# A nanobody against a Planctomycetota carbohydrate-binding domain-containing protein

The target is a carbohydrate-binding domain-containing protein from Planctomycetota, or possibly one domain of it. The site is a largely hydrophobic patch of β-strands, bordered by loops that carry several charges.

Target sequence: MAKDSQLVDPTILFRFEVRLLRHELKWTSRGLTLPESCRLPSFGALSGGPIFADLRVAWAPEGIGFTVKVAGKRAMPWCRDTRLDESDGVHLWIDTRNSPNIHRATQHCHRFLWLPAGGGPQRERPVARLVPINRARGNPKPIGDKTLQIHAAPKHDGYELSGLIPASAMTGYDPIDQPRMGFFYAVADRELGYQSLTLSDAFPVAEDPSLWGEAALISP

Starting nanobody: QVQLVESGGSLVQPGGSLRLSCAASGRTSSISAMGWFRQAPGKEREFVAAIELRLGLINYADSAKGRFTLSRDNTKNTVYLQMNSLKPDDTAVYYCAAARNTKGLYAPEQYDYWGQGTQVTVSS

Predicted starting complex, target first:
Amino acid sequence: MAKDSQLVDPTILFRFEVRLLRHELKWTSRGLTLPESCRLPSFGALSGGPIFADLRVAWAPEGIGFTVKVAGKRAMPWCRDTRLDESDGVHLWIDTRNSPNIHRATQHCHRFLWLPAGGGPQRERPVARLVPINRARGNPKPIGDKTLQIHAAPKHDGYELSGLIPASAMTGYDPIDQPRMGFFYAVADRELGYQSLTLSDAFPVAEDPSLWGEAALISP
Amino acid sequence: QVQLVESGGSLVQPGGSLRLSCAASGRTSSISAMGWFRQAPGKEREFVAAIELRLGLINYADSAKGRFTLSRDNTKNTVYLQMNSLKPDDTAVYYCAAARNTKGLYAPEQYDYWGQGTQVTVSS
Repeated sequence: MAKDSQLVDPTILFRFEVRLLRHELKWTSRGLTLPESCRLPSFGALSGGPIFADLRVAWAPEGIGFTVKVAGKRAMPWCRDTRLDESDGVHLWIDTRNSPNIHRATQHCHRFLWLPAGGGPQRERPVARLVPINRARGNPKPIGDKTLQIHAAPKHDGYELSGLIPASAMTGYDPIDQPRMGFFYAVADRELGYQSLTLSDAFPVAEDPSLWGEAALISP
Repeated sequence: QVQLVESGGSLVQPGGSLRLSCAASGRTSSISAMGWFRQAPGKEREFVAAIELRLGLINYADSAKGRFTLSRDNTKNTVYLQMNSLKPDDTAVYYCAAARNTKGLYAPEQYDYWGQGTQVTVSS
């Protein structure tokens, strides 16, 4: 495989790799803070996809954490906890077995969805959920209502959001012995569009783990 | 560039079902979303449902949620709108549309390509 062709051709149907750096996942009343070195690329921009979100992701033995800063909005985020797939927010897909040859999700394939609002009687609370992957052959272990941690802060032109996925929320999470995972992200916004790890002409990436990228869990 | 052809419009009784199809051809690799809109006589074109093609994420108008299902054929550039529990209020010309970007998919002005429309009439 030619190294130069991978750097400039987002239509190559090989799995993209990202590096997730190990970082302390210190959760406070203001959520999580991650350094710029944890910032993930949007390879979709090479195919004309939008970039409106600064998404940072880190791993630790106790779980995976992220932050996102969304900017450039003129309207409030559109969020409904009864319409999760249609809401503004962050989608994370994780395959703890890193299975490049499966086309339908298994119990090791997770979809986590994070909304900056939409919960509660006035839709004021942020929402974090482990949700089913469409057409999956199996689903991960269910988790309790408060297992995922989320914090949202509105901003004049967007929002900041952070989340924590404890190891217990991920079936098969074993980052020391299995430091490679299937991984994909998207930041959805009705106003700004969809920012994602890659853009592809192939099958819906949300349903087919063979189309996800690969995360290498790196200890700096 | 991109051509869209709708089919499946028909006369149906209240409570009935219809399945609309929209086939895309031409430079289909340039489209990032496909959707359905409808226009009743004397009314503006209104959003029904749309799919973002890379992620497979689907958005519905409130009037369609729970009754209509948008899907696609993964081996073809074709989307379908399954319409159940049809009401006289659903009578309209239904248009397929495609967009090169995913910005504002509920808004007709964001769509670059349009089909000719297919008539759906719900009447006893």

Numbering is sequential along each chain, not by an antibody scheme. Nothing here is measured: structures and outcomes alike are computed.

In the starting model, the binder's CDR2 lays L55 and L57 across target strand residues H91, F184, A186 and Y194, while its R54 reaches the target loop at L199 and S200. CDR3 follows the target from R190 to Y194. Framework residues D62 and K65 form salt bridges with target R83 and E86, respectively. Each mutant is made from, and compared with, the baseline: the best design so far.

## CDR1 and CDR3

With S29→F + G104→N, the binder is predicted to bind the target more tightly. N104 keeps the glycine's backbone hydrogen bond to target R190 and adds packing against target E191. In CDR1, S29 only grazes target D201, and F29 has no stable partner. The added CDR3 contact is the likelier explanation, though the edits are not separated here. Both enter the baseline.

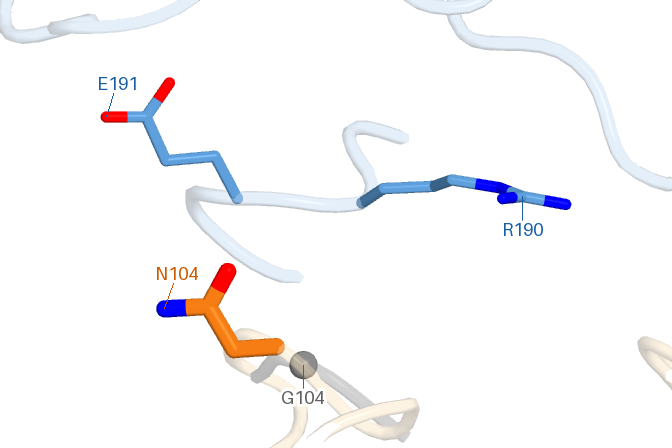
G104→N beside target R190 and E191, with the old side chain gray, the new one orange and target residues blue. Here and below, any dashes link polar atoms that lie close in one sampled model; a bond that most other predictions lack is treated as absent in the text.

With A107→K + Q110→S, the modelled complex seems far more tightly bound. Neither CDR3 position holds a steady contact with the target before or after, so the contacts do not explain the gain, and neither edit can be credited alone. Both are carried forward.

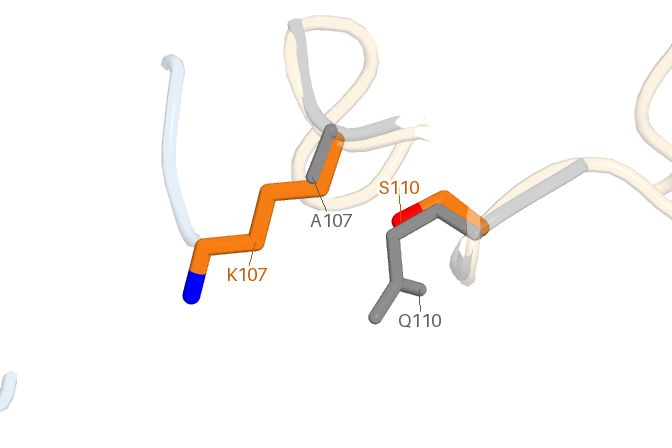
A107→K + Q110→S, with no target residue near enough to draw.

## CDR2 and the target's strands

The sequence containing E52→D + G56→Y is predicted to bind far more loosely and is dropped. In the baseline, binder E52 rests against target Y194 and binder G56 brushes target F203. The mutant cannot be placed reliably on the target. Aspartate may be too short to reach the tyrosine, or a ring in place of glycine may crowd the CDR2 turn.

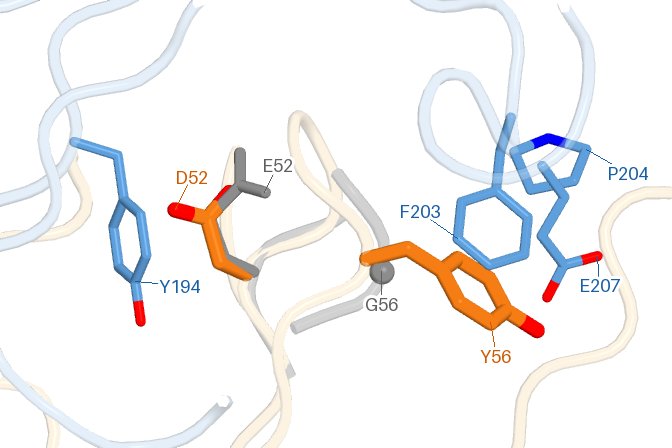
E52→D + G56→Y overlaid on the baseline pose, near target Y194, F203, P204 and E207.

With R54→E, the binder is expected to bind much less tightly, so arginine stays. In this baseline R54 only skims target L199 through A202 and V205, yet the mutant has no dependable binding mode. Reversing the charge so near target D201 plausibly introduces repulsion: even a lightly touching side chain feels its electrostatic surroundings.

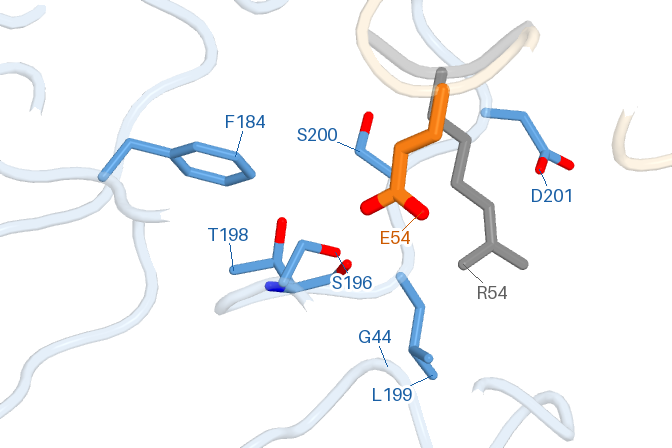
R54→E overlaid on the baseline pose, with target residues including L199, S200 and D201.

With L57→F, the computed complex seems far more tightly bound, and this becomes the baseline. Phenylalanine keeps the leucine's contacts with target H91 and Y194 and also reaches target A186. Its neighbours adjust: binder L55 trades target A186 for S196 and L199, and binder R54 gains a hydrogen bond to the backbone of target S47. The larger, flat ring probably fills the space by the target's histidine and tyrosine better, seating the whole loop.

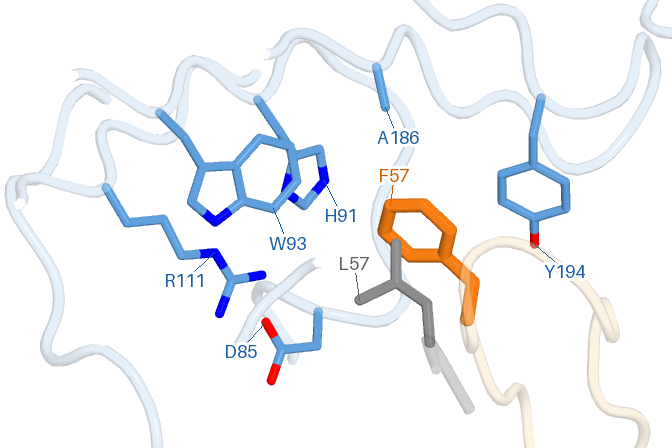
L57→F among target residues including H91, W93, A186 and Y194.

The sequence containing F57→V + T102→L is predicted to bind far more loosely and is set aside. The baseline has F57 against target H91, A186 and Y194, while binder T102 packs against that same tyrosine and hydrogen-bonds to its backbone. The mutant's placement is uncertain, but valine presumably underfills the ring's space, and leucine has no hydroxyl to offer. Either could be responsible.

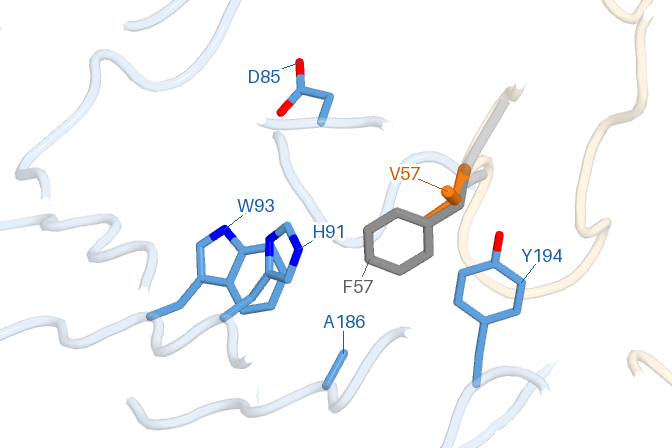
F57→V overlaid on the baseline pose, with target residues including H91, A186 and Y194.

With L55→S + G56→W, the binder appears in the model to bind far less tightly, and the baseline stands. Binder L55 sits against target F184, Y194, S196 and L199, whereas G56 hardly reaches target F203. No trustworthy pose emerges for the mutant. A small polar serine would leave the hydrophobic patch poorly covered, and tryptophan may be too bulky for the turn.

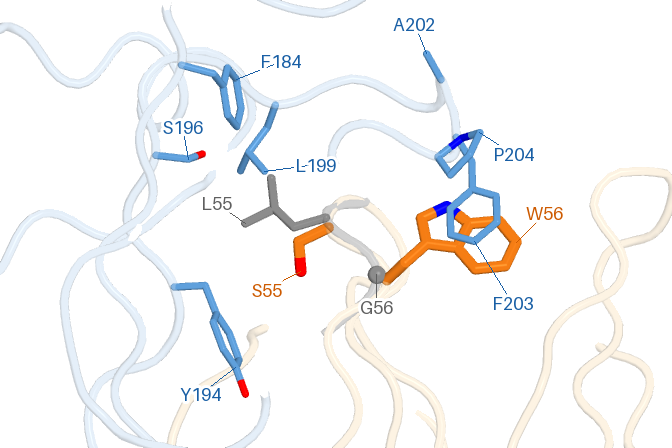
L55→S + G56→W overlaid on the baseline pose, with target residues including F184, Y194, L199 and F203.

With L55→F + F57→A, the predicted complex is far more loosely bound, and neither edit is kept. Both original side chains press on the strands around target Y194, and the mutant's contacts cannot be assigned with confidence. Apparently a ring at binder position 55 does not replace one at 57, perhaps overfilling one spot while alanine vacates the other.

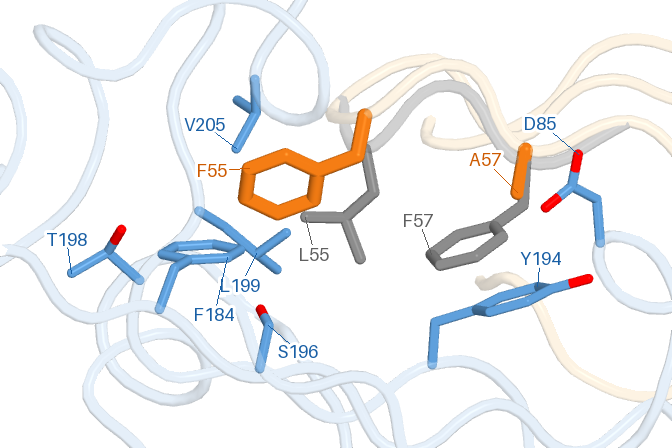
L55→F + F57→A overlaid on the baseline pose, with target residues including F184, Y194, S196 and L199.

The sequence containing L55→I is computed to bind more loosely, so leucine stays. Isoleucine gives up target F184, Y194, S196 and L199 and lies against target V205 instead, while binder R54 loses its hydrogen bond to target S47. The two side chains match in size and are both hydrophobic, which points to shape: branching next to the backbone seems to fit this patch less well.

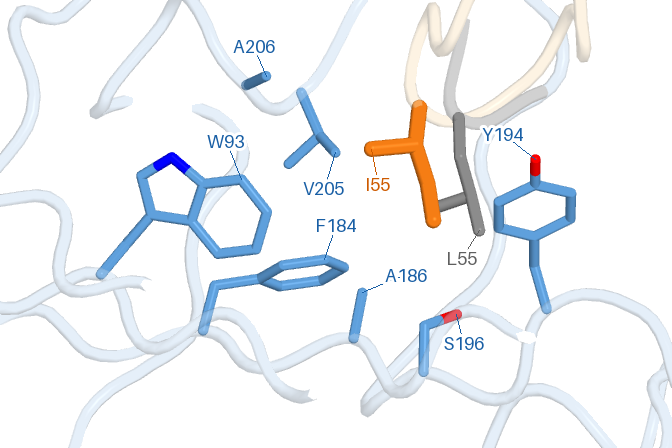
L55→I among target residues including F184, Y194, S196 and V205.

## The rim around target F203 and R190

With L53→I, the binder is predicted to bind about as tightly, and the baseline is unchanged. Either side chain only brushes target F203. The swap that matters at binder position 55 is tolerated here, probably because there is little packing against the target to disturb.

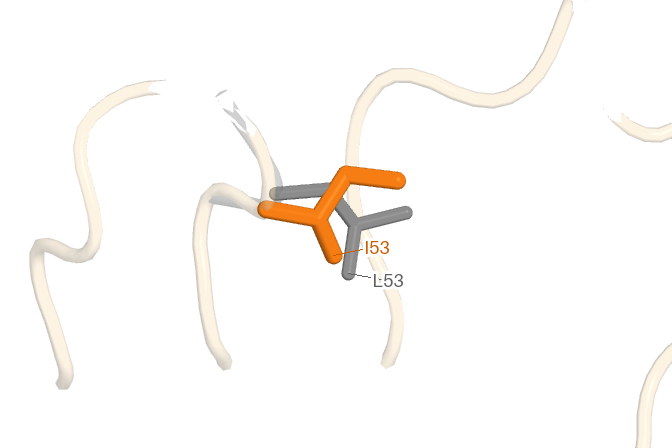
L53→I, with no target residue close enough to show.

With G56→L + Y106→D, the modelled complex seems more loosely bound, and the pair is dropped. Binder L56 finds target P204, but D106 loses the tyrosine's packing against target R190, and binder N59 moves from target E86 to R190. One might expect aspartate to pair with the arginine, yet no steady contact forms. Lost packing at 106 or strain at 56 could account for the result.

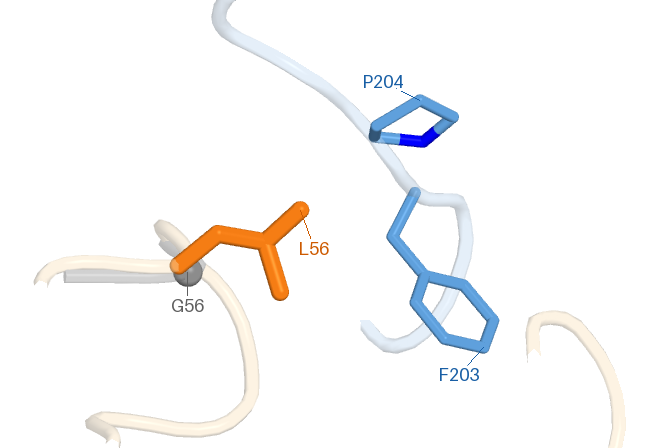
G56→L beside target F203 and P204.

The sequence containing L53→F is expected to bind more loosely and is not kept. A glancing contact with target F203 becomes one with target S200. Binder L55 picks up target V205, but binder R54 and R72 lose their packing against target S200 and F203, respectively. The ring seems to displace its neighbours while adding little itself.

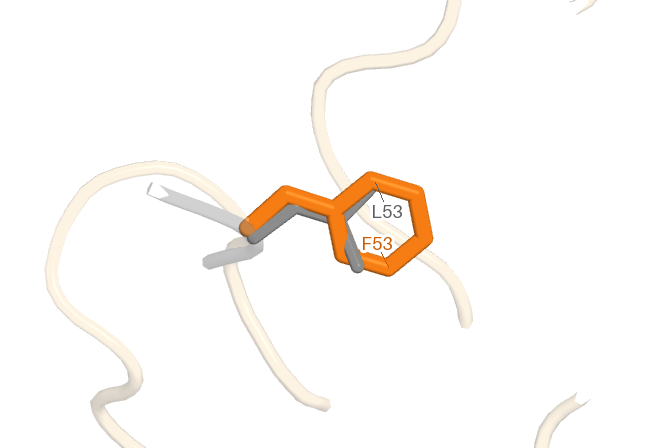
L53→F, with no target residue within drawing distance.

With Y106→L, the binder appears in the model to bind about as tightly, and tyrosine is retained. Leucine still lies against target R190, although binder N59 loses its packing with target E86. An aromatic ring therefore looks dispensable here, provided there is enough nonpolar surface to meet the arginine's long side chain.

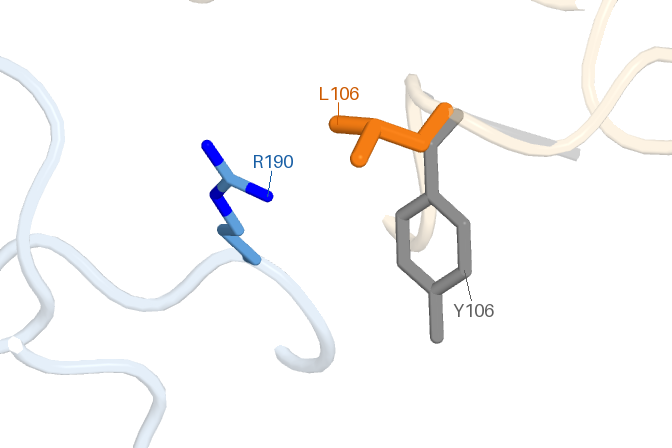
Y106→L beside target R190.

## CDR1 at the periphery

With F29→T, the computed complex seems about as tightly bound, and F29 stays. Neither residue makes a lasting contact with the target. This supports, without proving, the idea that N104 supplies the gain in S29→F + G104→N.

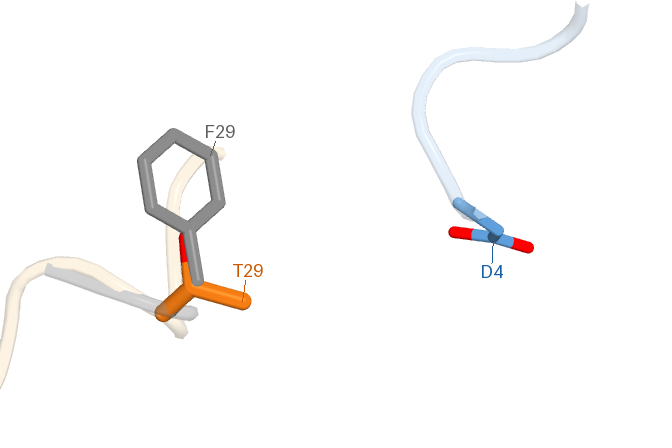
F29→T shown with target D4.

## CDR2 and the target loop around D201

The sequence containing R54→K + G56→D is predicted to bind more loosely and is discarded. Lysine keeps the contact with target L199 and forms a salt bridge with target D201, but lacks the arginine's packing against target S200 and its hydrogen bond to target S47. Binder D56 rests against target F203, a nonpolar partner for a carboxylate. The new salt bridge apparently does not offset one or both of these costs.

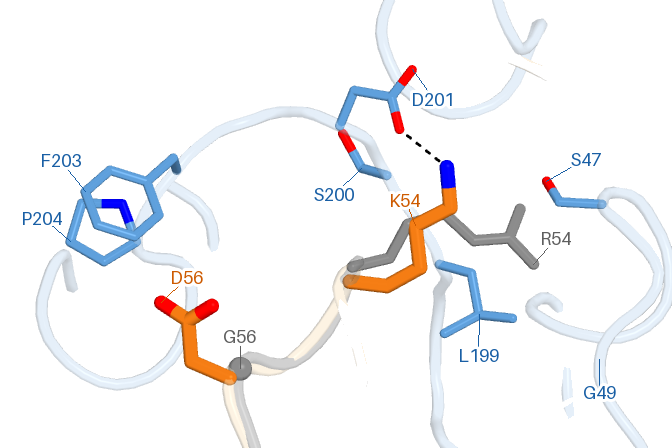
R54→K + G56→D among target residues including S47, L199, D201 and F203.

With R54→T + Y106→Q, the binder is expected to bind less tightly, and the baseline holds. T54 keeps target L199 and makes a backbone hydrogen bond with target V205, but lets go of target S47 and S200. Q106 only grazes target R190. The pose also shifts: binder L55 leaves target S196 and L199 for W93 and A186, and binder F57 exchanges target A186 for W93. Loosening the rim may let the core slide, though either edit could drive this.

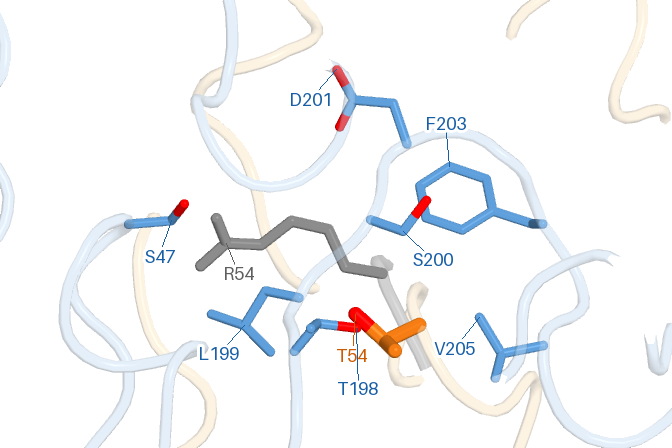
R54→T among target residues including S47, L199, S200 and V205.

With G56→S, the predicted complex is about as tightly bound, and glycine is kept. Both residues just skim target F203. Glycine itself is apparently not required, and the larger replacements at this position all come paired with other edits, so their individual cost is unknown.

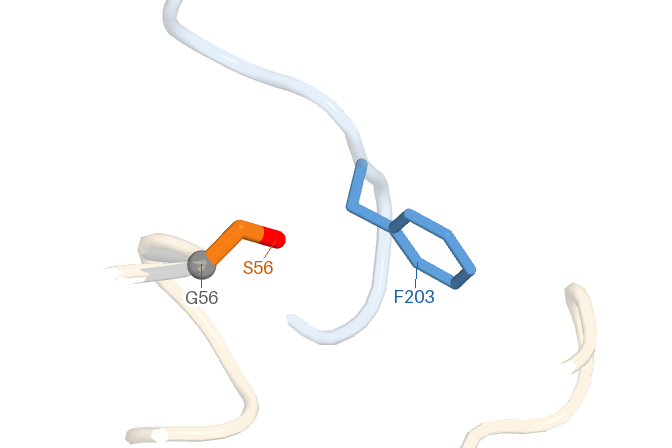
G56→S beside target F203.

## The interface as a whole

The best design carries S29→F + L57→F + G104→N + A107→K + Q110→S. It is predicted to bind far more tightly than the starting nanobody, and its interface is modelled with confidence.

Final sequence: QVQLVESGGSLVQPGGSLRLSCAASGRTFSISAMGWFRQAPGKEREFVAAIELRLGFINYADSAKGRFTLSRDNTKNTVYLQMNSLKPDDTAVYYCAAARNTKNLYKPESYDYWGQGTQVTVSS

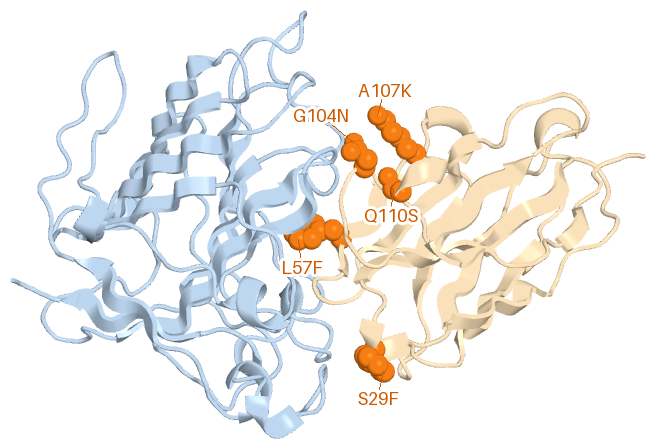
The final complex, with the target pale blue, the binder pale orange and side chains that differ from the start as orange spheres.

The predictions favor a closely fitted hydrophobic pair in CDR2: leucine at 55 against target F184, Y194, S196 and L199, and phenylalanine at 57 against target H91, A186 and Y194. Binder E52, N59 and T102 also gather around that central tyrosine, though their separate contributions are untested, as are those of the framework salt bridges.

At the rim, the models favor arginine at binder position 54, probably asparagine at 104, and tyrosine or leucine at 106 to lie against target R190. Binder K107 and S110 are favored as a pair, for reasons the contacts do not reveal. Threonine at binder position 29, isoleucine at 53 and serine at 56 are each tolerated.

The predictions argue against glutamate at binder position 54, isoleucine at 55 and phenylalanine at 53. On the weaker evidence of paired edits, they also discourage small side chains at 55 or 57, bulk at 56, and aspartate or glutamine at 106.